Q: What is the target, and where does the binder sit?

A: The target is citrate lyase acyl carrier protein. The binder, a nanobody, lays its CDR3 loop along an exposed strand edge beside a helix. Structures and outcomes here are all computed predictions, not measurements.

Q: Here is the target sequence: MKIVKESLAGTFESSDLLVKVAPADGKLTVVINSEVIKQFGHQIKQVVNDTLKELGVQEGTIIVDDKGALDCVIRARVQSAVLRATDGQQIEWEKL

And the starting nanobody: QVQLQESGGGLVQPGSSLRLSCAASGFTFRDYAMHWVRQAPGKGPEWVSIIVARFGLTNYATSVKGRFSISRDNPSKTLYLQMNSLRPEDSAVYYCARNDAEWVFVEPGYVEVDYRGQGTQVTVSS

This is the structural model for those sequences.
């Protein structure tokens, strides 16, 4: 998928996260802000990286502001933010 | 070769303001998140602030939030730190630092950078 506009998903509430995405040509930059980064930074990075690979995202700026979310919530919010940032809002569910 | 050169430090009284500058060269400045880090004598490095190239996104250490303001000028490849309401505990060598190209982690009291400059001394004393 290609990020073609800005979008966000999630909330600032405990056990949730806010994910914001924006276009960037030729570069993938992931910003992670988490109160638990020292303990879980590797796990958070892994979940975000795996989700972006599965979505086929190779470029863009992804900002993750985590308030202690579970891995499945992180994945869901990254998916939602990316999907909302696609052009024309068309999703080919038949190919999933 | 990546080069970062800080300037604008000095000796000031409590409550004063200073503006630090950092001249960058040897890389595509606009593509990198940039940090300010400080180190007081006998202490480890303390992260102060980050600015990314996109969205004008910034973050600050709790100890400086509301008093310090980070900014950048991509055409001149210059990073800035506006420091207001300075306190004696802000006394340190301030370093401009470049983040990794792909992964940016923000954590107060921790430094994740690949290059830093020589630093500029800030001393706040009555």
């Amino acid at each position: 998928m290609k990020i073609v506009k800005e979008s966000l998903a999630g909330t600032f509430e405990s056990s949730d996260l806010l994910v914001k995405v924006a276009p960037a040509d030729g570069k993938l930059t992931v910003v992670i802000n988490s109160e638990v980064i020292k303990q879980f930074g590797h796990q958070i990075k892994q979940v975000v990286n795996d989700t972006l690979k599965e979505l086929g995202v190779q470029e863009g700026t992804i900002i993750v502001d985590d308030k202690g979310a579970l891995d499945c919530v992180i994945r869901a919010r990254v998916q939602s933010a990316v999907l909302r940032a696609t052009d024309g809002q068309q999703i080919e569910w038949e190919k999933l | 070769q990546v080069q970062l050169q800080e300037s604008g430090g000095g000796l000031v009284q409590p409550g004063s303001s200073l503006r630090l500058s950092c001249a960058a060269s040897g890389f595509t400045f606009r593509d990198y998140a940039m940090h300010w880090v400080r180190q007081a004598p006998g202490k480890g490095p303390e992260w102060v602030s980050i600015i990314v190239a996109r969205f004008g996104l910034t973050n600050y250490a709790t100890s400086v939030k509301g008093r310090f303001s980070i900014s950048r000028d991509n055409p001149s490849k210059t990073l800035y730190l506006q420091m207001n309401s300075l306190r004696p505990e802000d006394s340190a060598v301030y370093y401009c630092a470049r983040n990794d190209a792909e992964w940016v982690f923000v954590e107060p009291g921790y430094v994740e950078v690949d290059y830093r400059g020589q630093g500029t001394q800030v001393t706040v004393s009555s």

Numbering runs sequentially along each chain, and all mutations are in the binder. What does p.Trp103Ile+p.Phe105Leu do?

A: In CDR3, Trp103 lies against target Val30, Ile32, Lys45, Val48 and Asn49, and Phe105 against target Ile32, Ile37 and Lys45. The design scores below the start, with no reliable pose. Shrinking both together may leave the space between strand and helix underfilled.

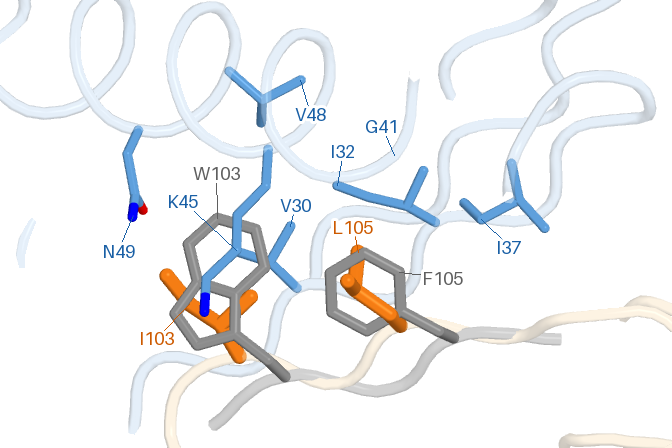
Mutations p.Trp103Ile+p.Phe105Leu, with old side chains gray, new ones orange and target residues, including Ile32 and Lys45, blue. Throughout, dashed lines are the polar contacts of just the one model drawn; the description keeps to bonds found in a majority of the models.

Q: And p.Glu102Asp+p.Val104Gln?

A: Glu102 pairs its backbone with target Val30; Val104 pairs with target Val30 and Ile32 and touches Val31. The calculation disfavors the design and cannot place it confidently. Aspartate's poor strand propensity or glutamine's polarity could upset the pairing.

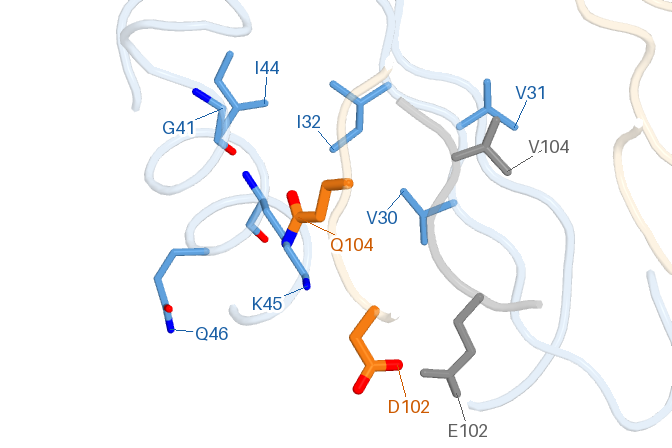
Mutations p.Glu102Asp+p.Val104Gln, laid onto the earlier pose near target Val30, Val31 and Ile32.

Q: What about p.Phe55Trp+p.Phe105Val?

A: Phe55, in CDR2, touches target Glu6, while Phe105 spans the target's strand and helix. By the model, this design is less likely to bind. Its placement is uncertain, so contacts offer no explanation.

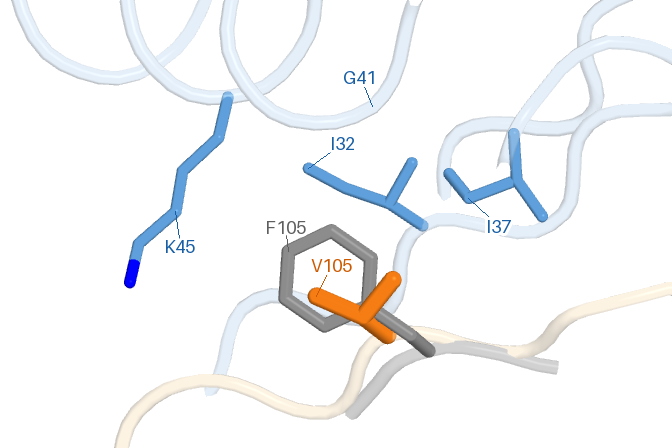
Mutation p.Phe105Val beside target Ile32, Ile37 and Lys45.

Q: How does p.Trp103Phe+p.Phe105Gly fare?

A: Both original rings rest on target Ile32 and Lys45. The design scores below the start. No dependable pose emerges, perhaps because nonpolar surface is lost and glycine loosens the loop.

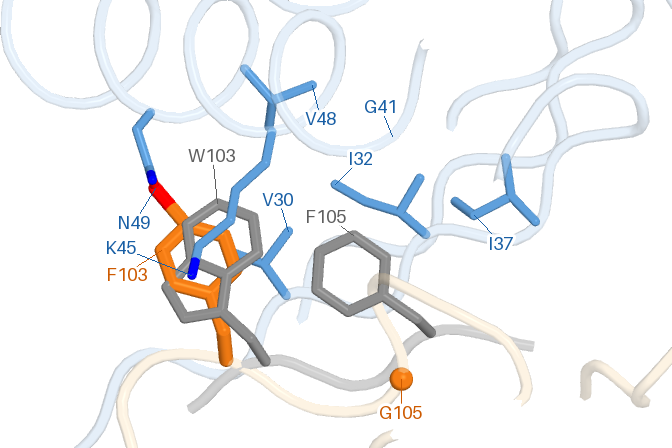
Mutations p.Trp103Phe+p.Phe105Gly near target Val30, Ile32 and Lys45.

Q: And p.Phe55His+p.Val106Arg?

A: Phe55 meets target Glu6; Val106 pairs with target Ile32 and touches Asn33. The mutations are predicted to destabilize the complex. The pose is unresolved, though arginine may be too long for this strand position.

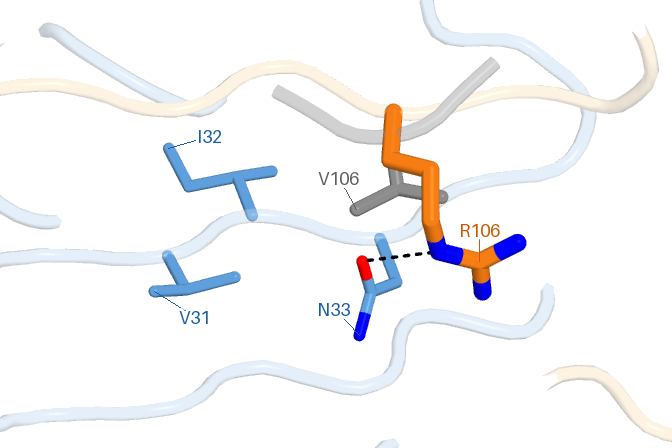
Mutation p.Val106Arg beside target Val31, Ile32 and Asn33.

Q: What happens with p.Val104Ile+p.Phe105Leu?

A: Val104 covers target Val31, and Phe105 target Ile32, Ile37 and Lys45. This design scores far above the start and becomes the running best. Ile104 keeps valine's contacts, and Leu105 touches target Ile32 and Ile37. Binder Asp31, Trp47 and Ile50 now reach target Lys27, Asn33 and Val31, respectively. The pair may seat the whole nanobody more snugly, but neither mutation earns the credit alone.

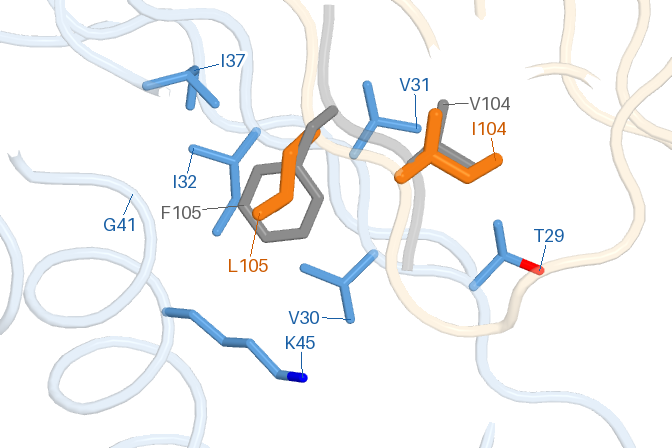
Mutations p.Val104Ile+p.Phe105Leu near target Val31, Ile32 and Ile37.

Q: From there, what about p.Phe55Ser+p.Val106Thr?

A: Phe55 now lies on target Pro23 and Ala24; Val106 pairs with target Ile32 and Ser34 and touches Asn33. The calculation favors the design, so both mutations carry forward. Ser55 hydrogen-bonds to target Thr61, and Thr106 to target Asn33. Binder Arg54 gains target Asp25 and Lys27, although binder Asp31 and Asn59 lose hydrogen bonds. A small serine may let CDR2 settle closer.

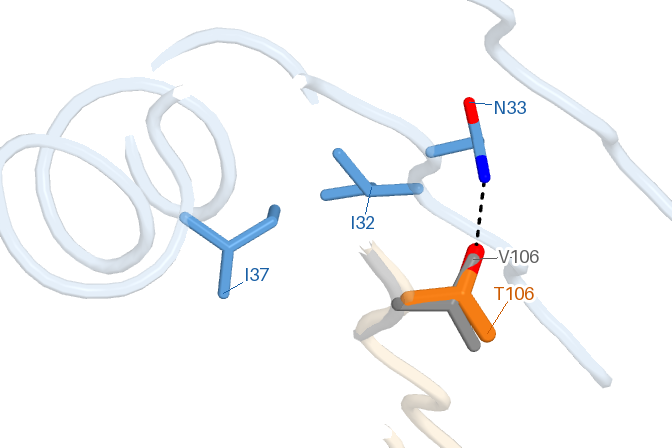
Mutation p.Val106Thr beside target Ile32, Asn33 and Ile37.

Q: And p.Arg54Gly+p.Thr106Val?

A: Arg54 bonds to target Asp25's backbone and leans on Lys27; Thr106 bonds to target Asn33. The design scores about level with the running best, which stays. Gly54 has no stable contact and Val106 rests on target Asn33. Binder Asp31 and Asn59 regain their hydrogen bonds, possibly compensating.

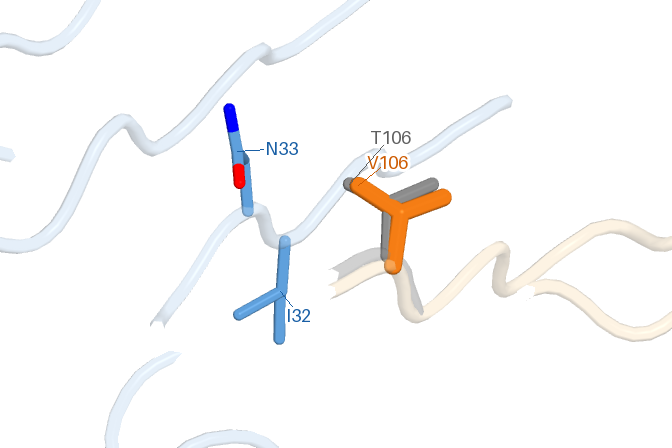
Mutation p.Thr106Val beside target Ile32 and Asn33.

Q: What does p.Ala53Tyr+p.Trp103Tyr do?

A: Ala53, in CDR2, grazes target Lys27 and Thr61, while Trp103 bridges strand and helix. The design is less likely to bind, by the model. Tyr53 only brushes target Lys27. Tyr103 hydrogen-bonds to target Asn49 but loses Val48. A hydroxyl may suit this largely nonpolar spot poorly, though either mutation could be responsible.

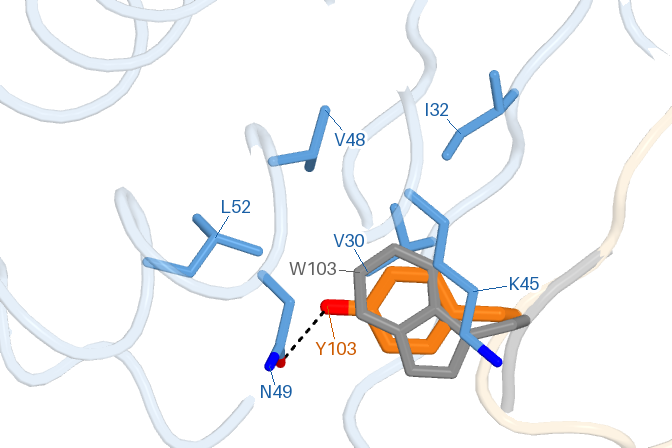
Mutation p.Trp103Tyr among target Val30, Val48 and Asn49.

Q: How about p.Asp31Glu+p.Leu57Tyr?

A: Asp31, in CDR1, skims target Lys27. Leu57, in CDR2, nestles among target Lys20, Val21, Ala22, Thr61 and Ile63. The calculation strongly disfavors the design. Glu31 gains a backbone hydrogen bond with target Lys27, but Tyr57 keeps only target Thr61 and Ile63, suggesting that a flat ring fits leucine's niche badly.

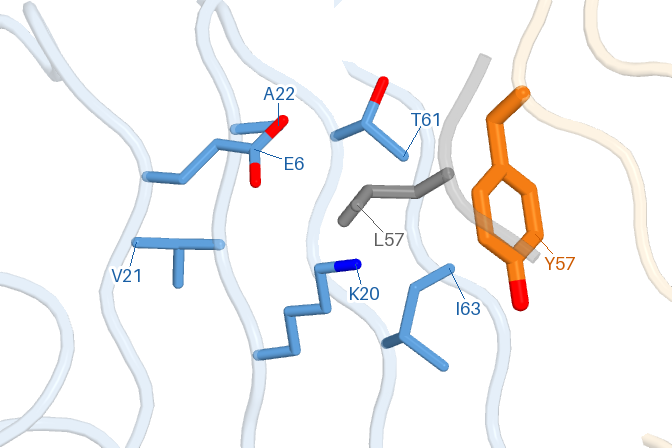
Mutation p.Leu57Tyr near target Lys20, Thr61 and Ile63.

Q: And p.Ile104Gln+p.Thr106Trp?

A: Both residues pair with the target strand, Ile104 covering its Val31 and Thr106 bonding to its Asn33. The design scores far below the running best. Gln104 keeps isoleucine's contacts, but Trp106 meets target Val31 and loses the bonds to Asn33 and Ser34. Its bulk probably disrupts the pairing, and burying polar glutamine may add a cost.

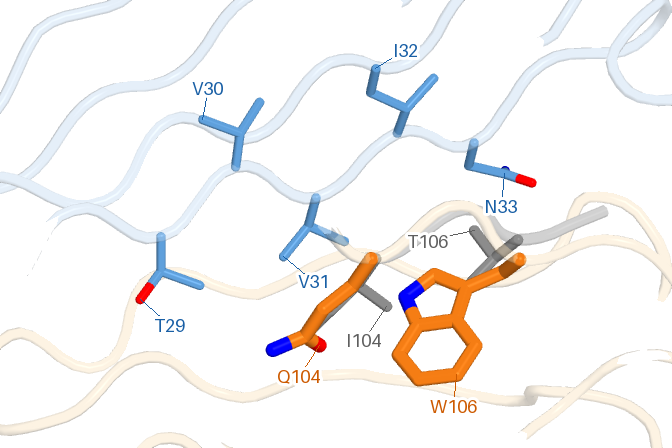
Mutations p.Ile104Gln+p.Thr106Trp along target Val31, Ile32 and Asn33.

Q: What about p.Glu107Asp+p.Tyr110Arg?

A: In CDR3, Glu107 lies on target Ile37 and Lys38, and Tyr110 grazes that lysine. The pair is predicted to destabilize the complex. Asp107 keeps both neighbors, Arg110 has no lasting contact, and some CDR2 contacts disappear. Repulsion between arginine and target Lys38 is one possible cause.

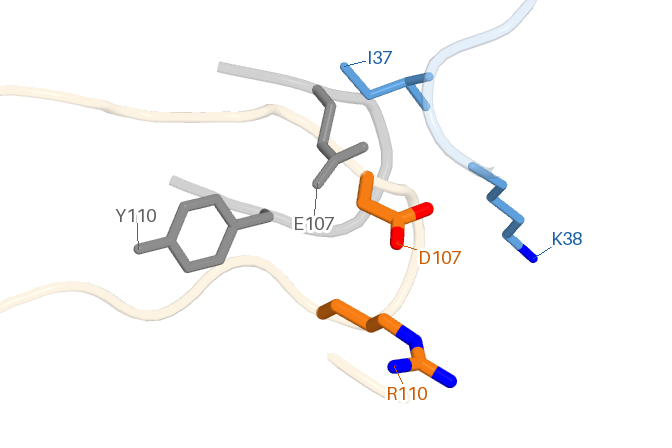
Mutations p.Glu107Asp+p.Tyr110Arg near target Ile37 and Lys38, with the old binder laid onto the new pose.

Q: How does p.Asp31Ser+p.Ser55Met fare?

A: Asp31 brushes target Lys27, and Ser55 bonds to target Thr61. The calculation disfavors this design. Ser31 makes no steady contact, and Met55 merely skims target Glu6. Losing serine's hydroxyl may unsettle CDR2, where Ile50, Val52 and Arg54 also lose contacts.

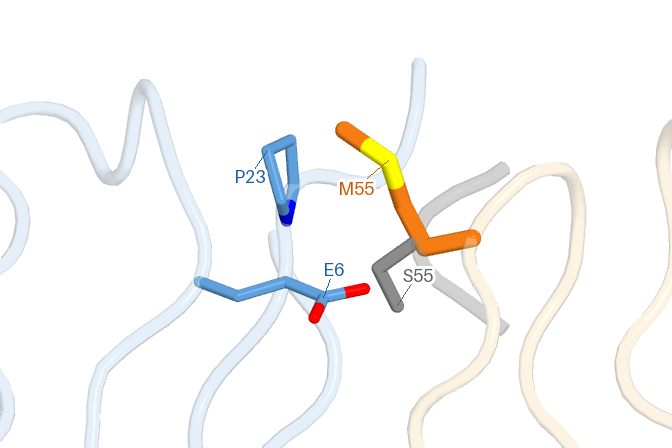
Mutation p.Ser55Met near target Glu6 and Pro23, with the old binder laid onto the new pose.

Q: And p.Val52Tyr+p.Ser55Gln?

A: Val52 sits on target Thr29 and Thr61, and Ser55 bonds to the latter. By the model, the design is much less likely to bind. Tyr52 touches target Val31 instead, Gln55 finds no stable partner, and binder Trp47, Ile50 and Leu57 lose contacts. The larger side chains may push CDR2 off the target's sheet.

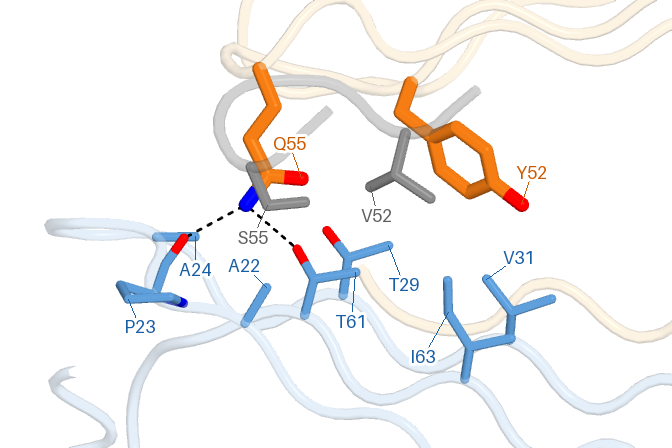
Mutations p.Val52Tyr+p.Ser55Gln near target Thr29, Val31 and Thr61.

Q: What happens with p.Trp103Ile+p.Glu107Gly?

A: Trp103 touches target Val30, Ile32, Lys45, Val48 and Asn49; Glu107 touches target Ile37 and Lys38. Predicted stability is about unchanged, and the running best stays. Ile103 loses target Ile32 and Val48, Gly107 makes only glancing contacts, and binder Tyr110 gains target Ile37. Either both mutations are tolerated or their effects cancel.

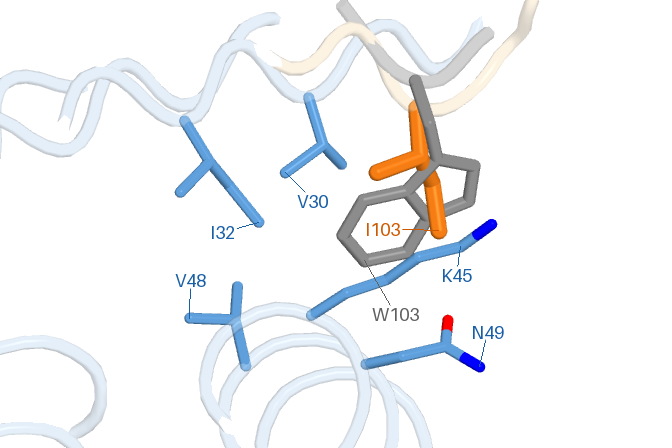
Mutation p.Trp103Ile among target Val30, Lys45 and Asn49.

Q: And p.Thr106Val+p.Glu107Gly?

A: Thr106 bonds to target Asn33, and Glu107 rests on target Ile37 and Lys38. The pair is predicted to stabilize the complex, giving a new running best. Val106 keeps the backbone pairing and touches target Asn33, which now hydrogen-bonds to binder Asn59. Gly107 hardly meets the target, but may make room for binder Tyr110, which again settles on target Ile37. Each mutation also appears in a neutral design, so context seems to matter.

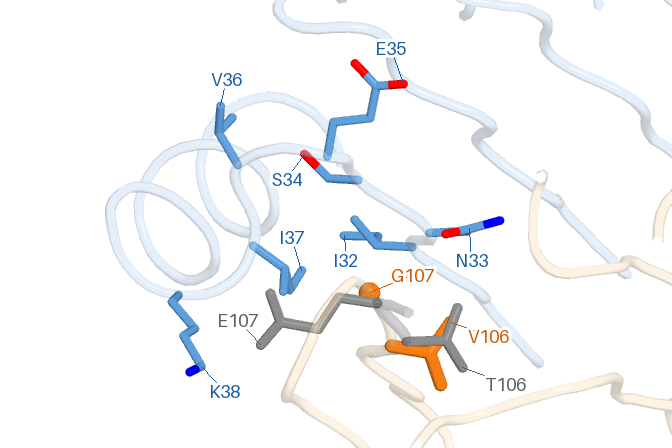
Mutations p.Thr106Val+p.Glu107Gly near target Asn33, Ser34 and Ile37.

Q: From that design, what does p.Ile50Leu+p.Tyr110Phe do?

A: Ile50 touches target Val31, and Tyr110 target Ile37. The calculation has no clear preference, so neither mutation is kept. Both contacts persist and Phe110 adds target Lys38, while binder Lys65 loses its salt bridge to target Asp65. The similar side chains seem to do similar work.

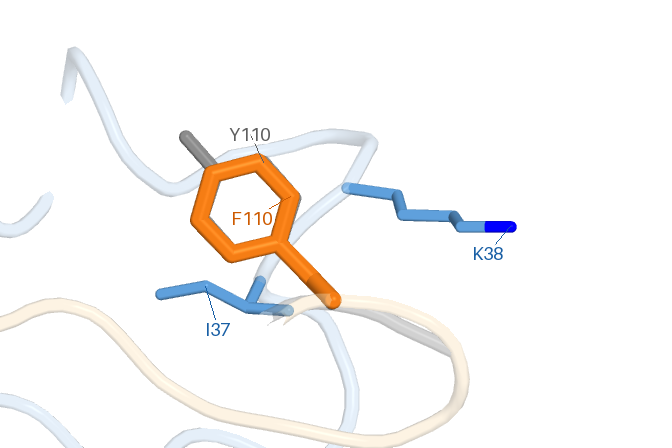
Mutation p.Tyr110Phe beside target Ile37 and Lys38.

Q: How about p.Ala53Thr+p.Glu102Leu?

A: Ala53 skims target Lys27 and Thr61; Glu102 touches target Leu28 and pairs with Val30. The design roughly ties the running best and is not carried forward. Thr53 leans on target Lys27, and Leu102 keeps glutamate's contacts, suggesting that backbone matters more than charge there.

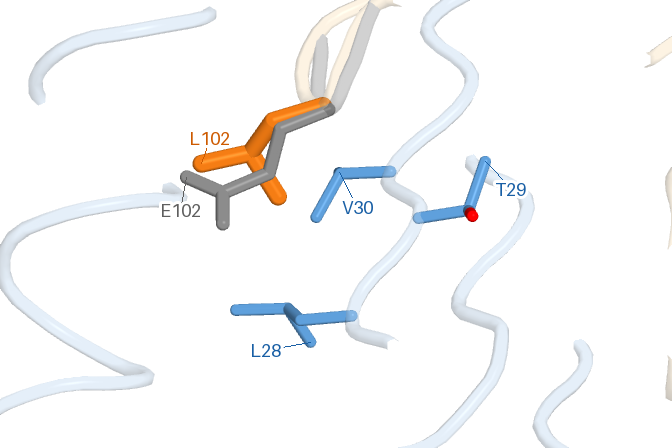
Mutation p.Glu102Leu beside target Leu28, Thr29 and Val30.

Q: And p.Val106Phe+p.Pro108Glu?

A: Val106 rests on target Asn33, and Pro108 on target Glu35. The mutations are predicted to destabilize the complex greatly. Phe106 keeps the pairing and adds target Val31, but binder Trp47 and Asn59 lose target Asn33. Glu108 only grazes target Ser34, Ile37 and Lys38. The ring may crowd its neighbors, while glutamate removes proline's rigidity and may be repelled by target Glu35.

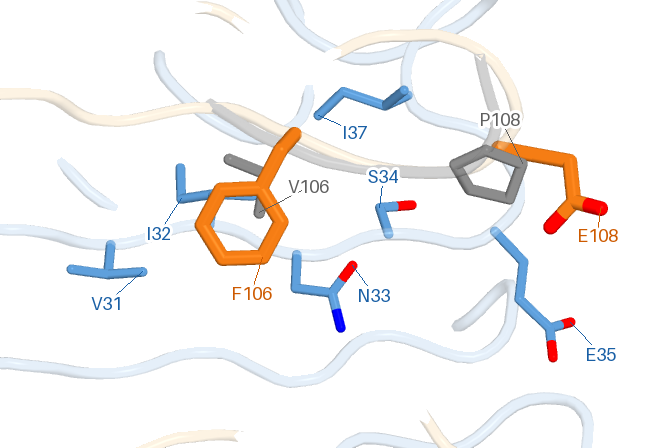
Mutations p.Val106Phe+p.Pro108Glu near target Val31, Asn33 and Glu35.

Q: Which design ranks highest overall?

A: The one carrying p.Phe55Ser+p.Val104Ile+p.Phe105Leu+p.Glu107Gly, with position 106 back at valine. It scores far above the start, and its interface is confidently predicted.

Its sequence: QVQLQESGGGLVQPGSSLRLSCAASGFTFRDYAMHWVRQAPGKGPEWVSIIVARSGLTNYATSVKGRFSISRDNPSKTLYLQMNSLRPEDSAVYYCARNDAEWILVGPGYVEVDYRGQGTQVTVSS

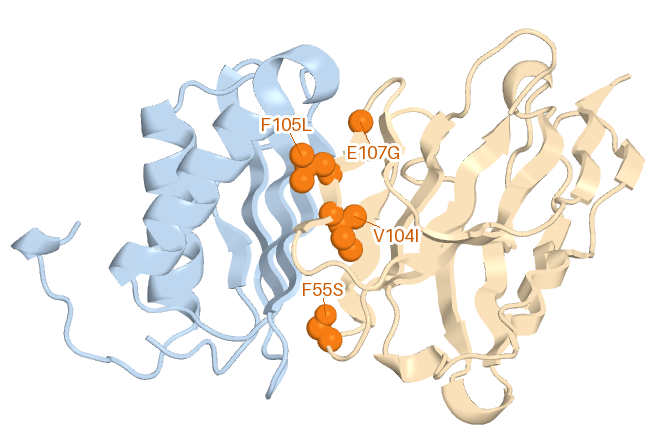
The whole final complex, target pale blue and binder pale orange, with side chains that differ from the start as orange spheres.

Q: What does this target want from a binder?

A: The predictions favor a CDR3 strand whose backbone at 102, 104 and 106 pairs with target Val30, Ile32 and Ser34. On one face, binder Ile104 covers target Val31, and a compact valine or threonine at 106 meets target Asn33. On the other, nonpolar Trp103 and Leu105 reach toward the target's helix, with Gly107 apparently leaving target Ile37 to binder Tyr110.

In CDR2, they favor aliphatic residues at 50, 52 and 57 against the sheet, and a small hydrogen-bonding serine at 55 beside target Thr61. Binder Trp47 and Asn59 surround target Asn33, and binder Lys65 pairs with target Asp65.

Because the mutations come in pairs, individual effects remain inferences. Still, the predictions argue against bulky residues at binder positions 52, 55 and 106, a ring at 57, glutamine at 104, glutamate at 108, and shrinking both starting rings at 103 and 105 with no other change.